Engineer: The target is an armadillo-like helical, pumilio domain-containing protein from Helianthus annuus.

Target sequence: MCCEFEFSLGNIKNGILLAQDAYGNYVVQYILELQIPLAVSKLTSQFKGNYVHLATQKFSSHVVEKCLAMLDAQIRSTIIRELISATQFEQLLQDPHANYVIQTALRVSKVHCFRYEFLLSNTGPYRYWYFCYRYRHQFLGFSLPVFPVPSSFL

Starting minibinder sequence: MVVPIFDTPLAQEAVAQLLDELGHEVALRASIYNADHMGIDLDEFSEFEFRRDDDGRFVLVLTRKP

Predicted structure:
């Protein structure tokens, strides 16, 4: 009998490894798409603290994008917070995989959600300015609030 | 036509757990999802069967349209 406890114990390392697997990542993406709360919770609990790593890998970057697209605002905030708080933040913006994860996060979130996470991270104004300058062209045609000084709360 | 789906040990183990916990129909749909992302043109096929091959590995059997 496969029980939740046994699956949990087997999945802590399997979930992260599975997400990075050439075929396993599609199993993870399909599970996320099913929106079964317990299954999603078990996967995201394993991913928490590891989103930077997952975002920089060929296959698991797509899993992180699926999380951003399919899951609730709390999970999206967690992913954003880990990415913007990373010590390698500037490298992530140029990474061949993570930069697309960040672009997806921008598309599924509001710019004020990003500003809020930068504020909570207490990384100072330079990191926020660098982020907004780096992506200024991706959102120039969509909305002025995407820029570093949206008249937030106007 | 027989497609080797989830063709790594980790993926095979994960599909086995999916089948055991959520049932055959969910495992079949996961297999079709995998085949689609492998680039198989699903519109050319009329039937899809998820099963084990003689070695115990999961495969998707596709029946081509007439």
């Amino acid at each position: 009998m496969c029980c939740e406890f046994e699956f949990s114990l087997g999945n802590i390392k399997n979930g992260i490894l599975l997400a990075q697997d050439a075929y396993g990542n599609y199993v993870v993406q399909y599970i996320l798409e099913l929106q079964i709360p317990l299954a999603v919770s078990k996967l995201t609990s394993q991913f928490k603290g590891n989103y930077v790593h997952l975002a920089t890998q060929k296959f698991s970057s797509h899993v992180v994008e699926k999380c951003l697209a399919m899951l609730d605002a709390q999970i999206r905030s967690t992913i954003i917070r880990e990415l913007i708080s990373a010590t390698q933040f500037e490298q992530l913006l140029q990474d061949p995989h993570a930069n697309y994860v960040i672009q997806t996060a921008l598309r599924v979130s509001k710019v004020h959600c990003f500003r809020y996470e930068f504020l909570l991270s207490n990384t100072g104004p330079y990191r926020y300015w660098y982020f907004c300058y780096r992506y200024r062209h991706q959102f120039l045609g969509f909305s002025l609030p995407v820029f570093p000084v949206p008249s937030s709360f106007l | 036509m027989v497609v080797p789906i989830f063709d790594t040990p980790l993926a095979q183990e994960a599909v086995a757990q999916l089948l055991d916990e959520l049932g055959h129909e969910v495992a079949l749909r996961a297999s079709i999802y995998n085949a689609d992302h492998m680039g198989i043109d699903l519109d050319e096929f009329s039937e899809f069967e998820f099963r084990r091959d003689d070695d115990g590995r999961f495969v998707l059997v596709l029946t081509r349209k007439p």

Analyst: Every structure and outcome discussed here is computed, and none comes from a measurement.

Engineer: The first round is E21->V, in the binder's first helix, where the glutamate rests against target F7. Is that a gain or a loss for binding, in your view?

Analyst: A predicted loss, so the starting design remains the baseline. The variant has no reliably modelled position on the target. Valine's branched side chain may fit poorly here, but there are no contacts to confirm that.

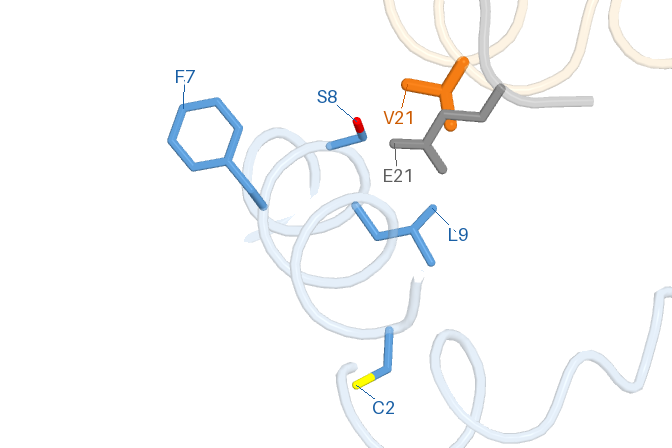
Binder substitution E21->V is shown with the old side chain in gray, the new one in orange, and target C2, F7, S8 and L9 in blue. In every panel, a dashed line is a polar contact in that particular model; the text goes by what most predictions agree on, which may be fewer bonds.

Engineer: Binder F6, in a loop, touches target V27. Suppose I claim that F6->L makes a better binder than the baseline. Do you agree?

Analyst: I disagree; it is predicted to bind worse, and the baseline stands. No dependable complex emerges. Perhaps this design needs the larger ring to seat its loop.

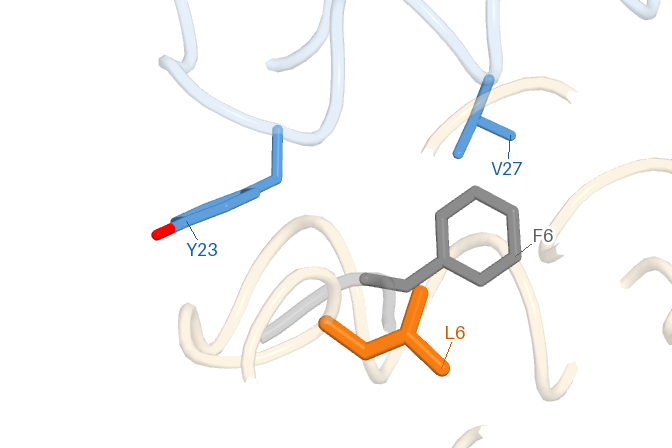
Binder substitution F6->L is shown with target Y23 and V27.

Engineer: Binder P4, in the first strand, has no consistent contact with the target. Can I order P4->F without worrying about losing binding?

Analyst: Yes, binding is expected to improve, and F4 joins the baseline. It lies against target Y23, so a new contact between aromatic rings is a plausible cause. Elsewhere, binder Q17 reaches target L9 and binder M38 reaches target Y26, while binder F6 eases away from target V27.

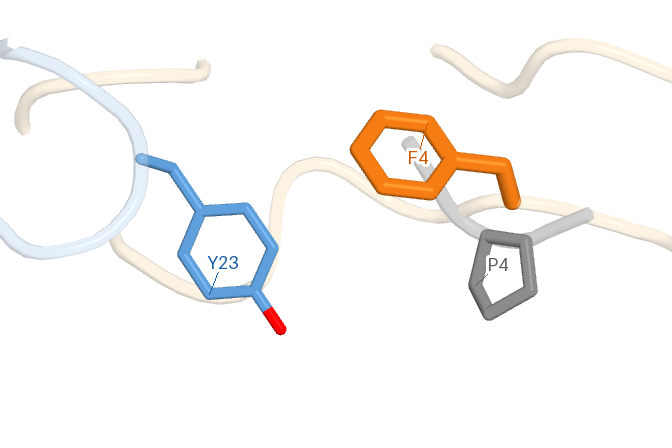
Binder substitution P4->F is shown with target Y23.

Engineer: Binder T8, in the loop, hydrogen-bonds to target D21 and sits against both it and target Y23. Does T8->L strengthen, weaken or preserve binding, by your best estimate?

Analyst: It greatly weakens predicted binding, so T8 stays. The variant cannot be placed with confidence. Leucine has no hydroxyl to offer the aspartate, and its bulk may also crowd the site.

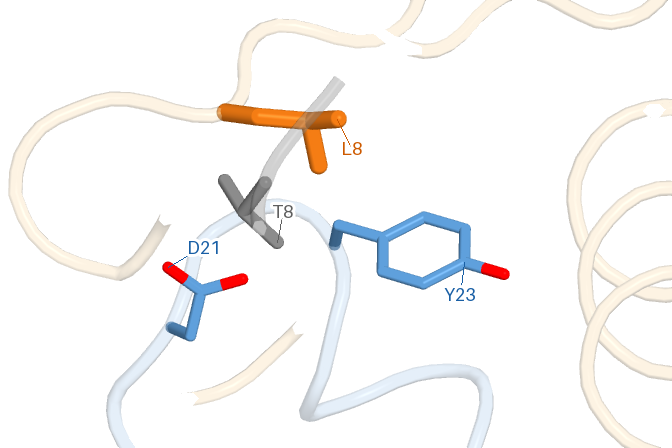
Binder substitution T8->L is shown with target D21 and Y23.

Engineer: Binder H37, in the second helix, leans on target Y26. What happens to binding with H37->K?

Analyst: Predicted binding improves, and the baseline now carries F4 and K37. The lysine meets the same target Y26, so the contacts alone don't explain the gain. Its flexible chain and positive charge may suit the electron-rich face of the ring.

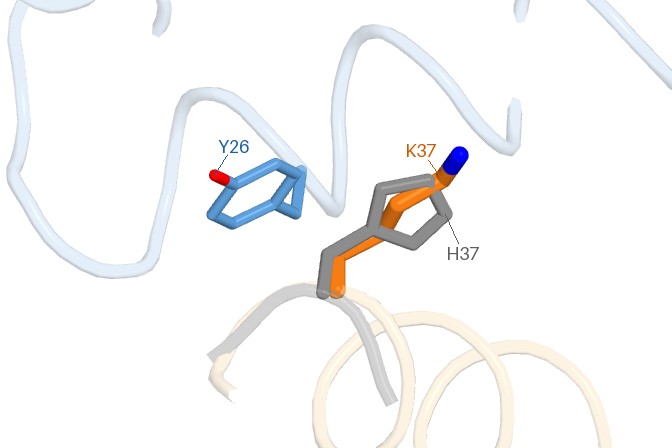
Binder substitution H37->K is shown with target Y26.

Engineer: F4->P restores the binder's original strand residue, replacing the ring that touches target Y23. Is it a gain or a loss?

Analyst: A large computed loss, so F4 is kept. Proline only grazes target Y23. Binder Y33 also loses a hydrogen bond to target E33, and binder M38 leaves target Y26. New contacts from binder A14 to target V27, and from binder L18 and L22 to target L9, do not compensate. This suggests the phenylalanine helps position the wider interface.

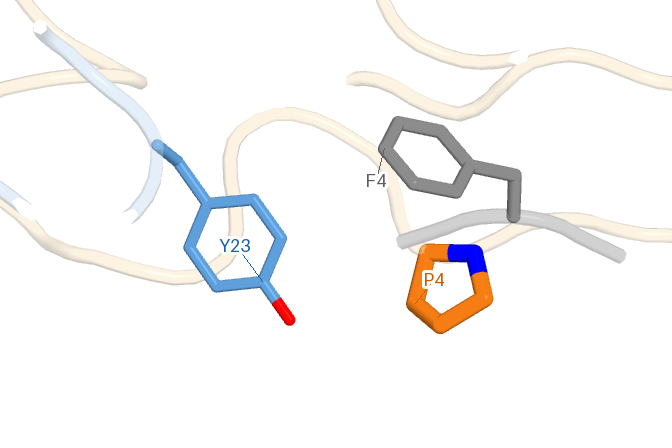
Binder substitution F4->P is shown with target Y23.

Engineer: K37->E reverses the charge where the binder's second helix meets target Y26. My claim is that it beats the baseline. Agree or disagree?

Analyst: Disagree; it is modelled to bind far worse, and K37 remains. No credible bound arrangement appears. A carboxylate is a poor partner for an aromatic face, which fits the idea that positive charge helps here.

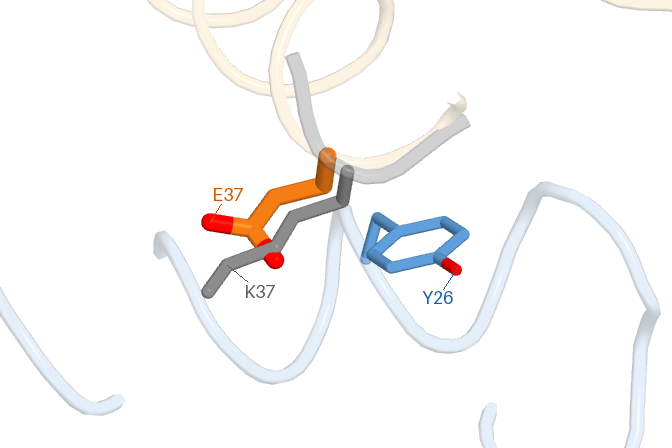
Binder substitution K37->E is shown with target Y26.

Engineer: T8->A shortens the binder loop residue that hydrogen-bonds to target D21 and touches target Y23. Can I order it without risking binding?

Analyst: No, predicted binding drops sharply, so T8 is retained. The binder's placement becomes uncertain. Since both a small and a large nonpolar replacement do badly, the missing hydroxyl is a likelier explanation than crowding.

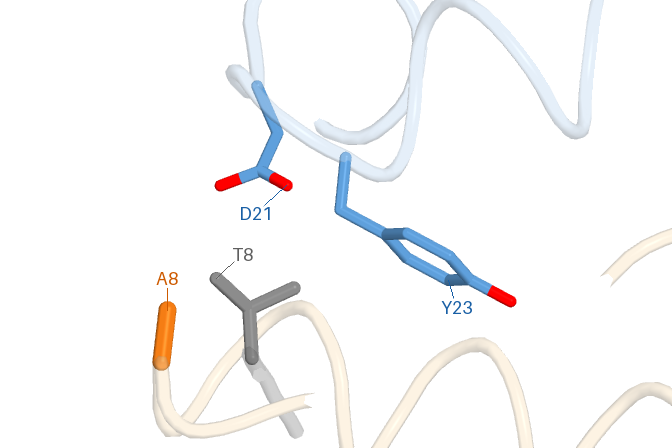
Binder substitution T8->A is shown with target D21 and Y23.

Engineer: K37->F puts a ring in the binder's second helix, where lysine contacts target Y26. Would you estimate that it strengthens, weakens or preserves binding?

Analyst: It weakens it severely, by this prediction, and the baseline keeps K37. There is no trustworthy complex to inspect. Lysine outperforms histidine, glutamate and phenylalanine, so a flexible, positive side chain seems to matter more than a ring.

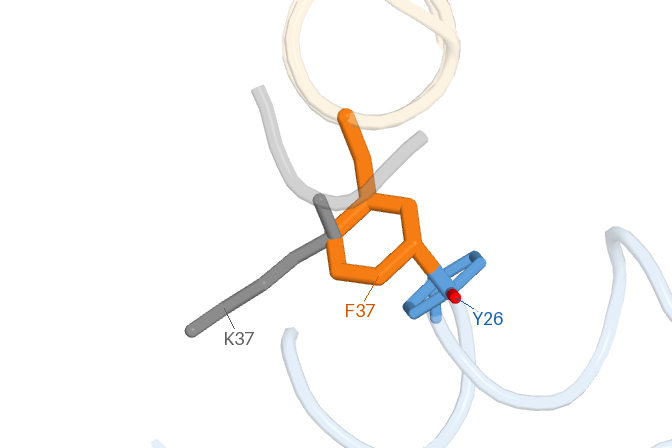
Binder substitution K37->F is shown with target Y26.

Engineer: In the current baseline, binder loop residue F6 only brushes target Y23 and V27. What happens when this design carries F6->L?

Analyst: Binding is predicted to improve, so L6 joins F4 and K37 in the baseline. Leucine settles against target Y23, and binder E21 picks up target S8. The same substitution hurts the starting design, so context matters. Nearby F4 may reposition the loop in leucine's favor, but K37 is also present, and their influences aren't separated.

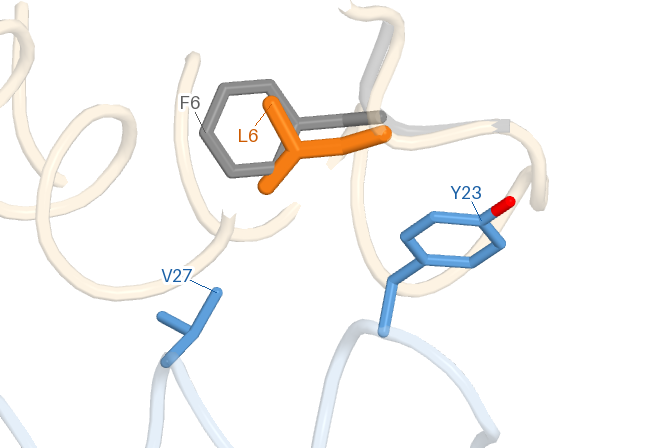
Binder substitution F6->L is shown beside target Y23 and V27.

Engineer: Binder L10, in the first helix, sits against target L17 and D21. Do you see L10->F as a gain or a loss?

Analyst: A heavy predicted loss, and L10 stays. The variant finds no convincing position on the target. The broad, rigid ring may be too large for the space leucine occupies.

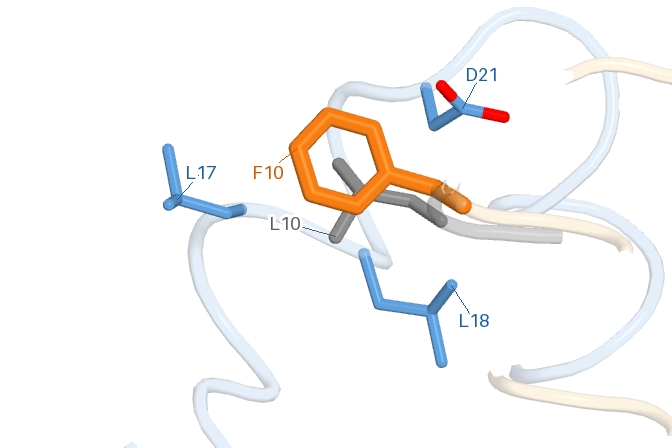
Binder substitution L10->F is laid onto the earlier design's pose, with target L17, L18 and D21.

Engineer: Binder D7, in the loop, touches target Y23. Say I claim that D7->E binds better than the baseline. Do you agree?

Analyst: I disagree; computed binding is far worse, so D7 is kept. The complex is too uncertain to read contacts from. Because the charge is unchanged, I infer that length matters, perhaps because the shorter aspartate helps shape the loop.

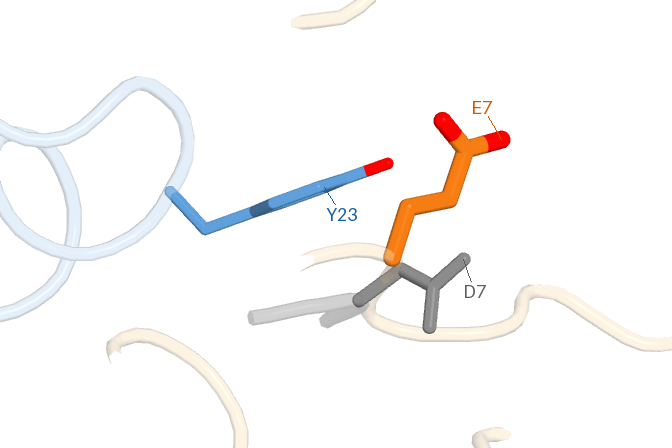
Binder substitution D7->E is shown with target Y23.

Engineer: This round, L10->A trims the binder's first-helix side chain that meets target L17 and D21. Can I order it without losing binding?

Analyst: No, binding is expected to drop, and the baseline is unchanged. Alanine makes only glancing contact with target L18 and D21. It probably underfills a space that phenylalanine overfills, with leucine the best fit of the three.

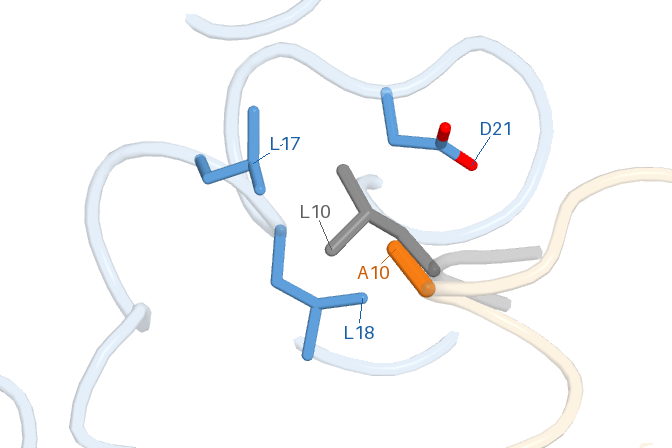
Binder substitution L10->A is shown with target L17, L18 and D21.

Engineer: Binder E21, in the first helix, now lies against target F7 and S8. What is your estimate for E21->G: stronger, weaker or preserved binding?

Analyst: Preserved, by this prediction, and the baseline keeps E21. Glycine merely skims target F5, so the glutamate's contacts appear dispensable. The earlier loss with valine may reflect its branched shape or the different baseline in that round.

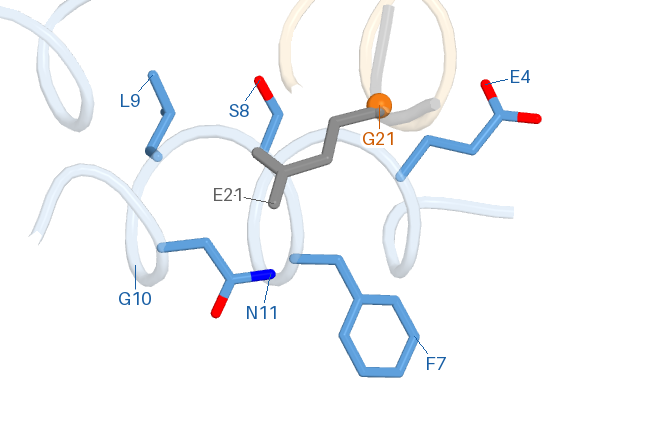
Binder substitution E21->G is shown with target E4, F7, S8, L9, G10 and N11.

Engineer: Binder N34, in the second helix, hydrogen-bonds to the backbone of target Y23 and touches target Y26. What happens to binding with N34->G?

Analyst: Modelled binding stays about level, and N34 remains. Glycine hardly reaches target Y26. Binder F4 and D7 lose contact with target Y23, and binder E21 with target S8, while binder Y33 gains a hydrogen bond to target Q29. That bond may compensate in part, but the contacts don't fully explain the tolerance.

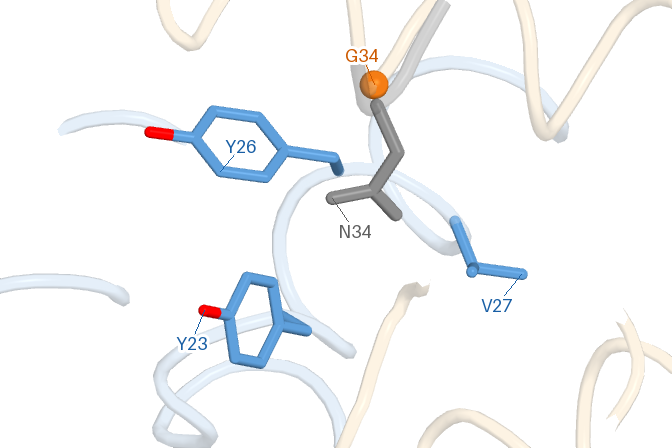
Binder substitution N34->G is shown with target Y23, Y26 and V27.

Engineer: Binder R29, also in the second helix, rests on target Y30. Is R29->Q a gain or a loss?

Analyst: Seemingly neither; the prediction is a wash, so R29 stays. Glutamine rests on target Y30 too, which suggests this contact needs no positive charge.

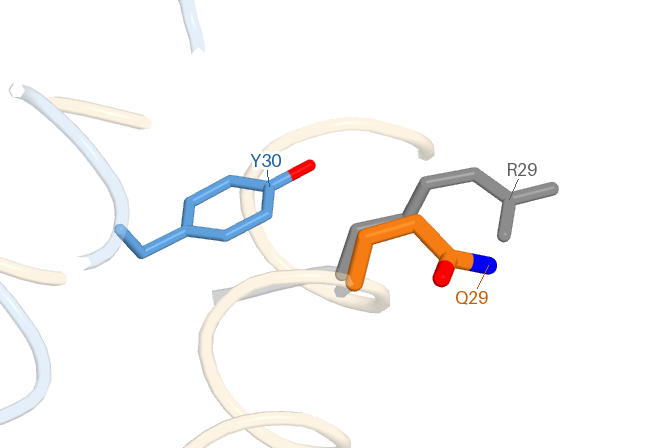
Binder substitution R29->Q is shown with target Y30.

Engineer: Which design is best overall?

Analyst: The one carrying P4->F, F6->L and H37->K. It is predicted to bind far better than the start, with a confidently modelled interface.

Final sequence: MVVFILDTPLAQEAVAQLLDELGHEVALRASIYNADKMGIDLDEFSEFEFRRDDDGRFVLVLTRKP

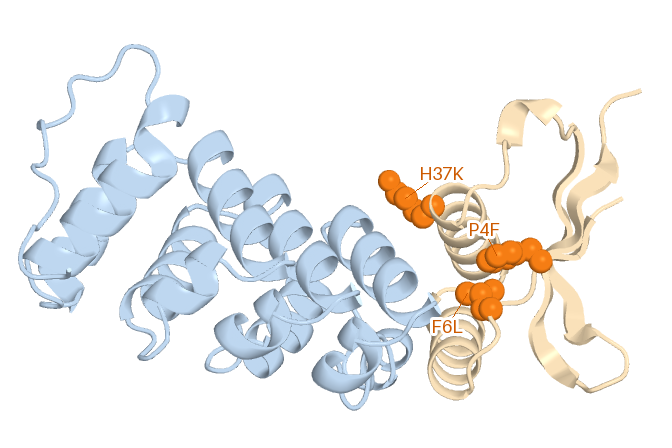
The whole final complex is shown with the target in pale blue, the binder in pale orange, and the side chains that differ from the start as orange spheres.

Engineer: What does this target want from a binder?

Analyst: The predictions favor surrounding target Y23, which binder F4, L6, D7, T8, A11 and M38 all touch. In that part of the binder, they prefer an aromatic ring at position 4, the short aspartate at 7, and threonine at 8, whose hydroxyl can bond to target D21. Leucine at 6 helps with F4 and K37 present, but hurts in the starting design.

In the binder's helices, they favor a medium-sized aliphatic side chain at 10, against target L17 and D21, and a flexible, positive one at 37, against target Y26. Binder Y33 lies across target Y26, Q29 and Y30 and hydrogen-bonds to target E33 and K66, though no substitution tests its importance. Binder positions 21 and 34 each tolerate glycine, and 29 tolerates glutamine, without a gain.

The predictions argue against proline at binder position 4, glutamate at 7 or 37, phenylalanine at 10 or 37, alanine at 8 or 10, leucine at 8 and, at least in the starting design, valine at 21.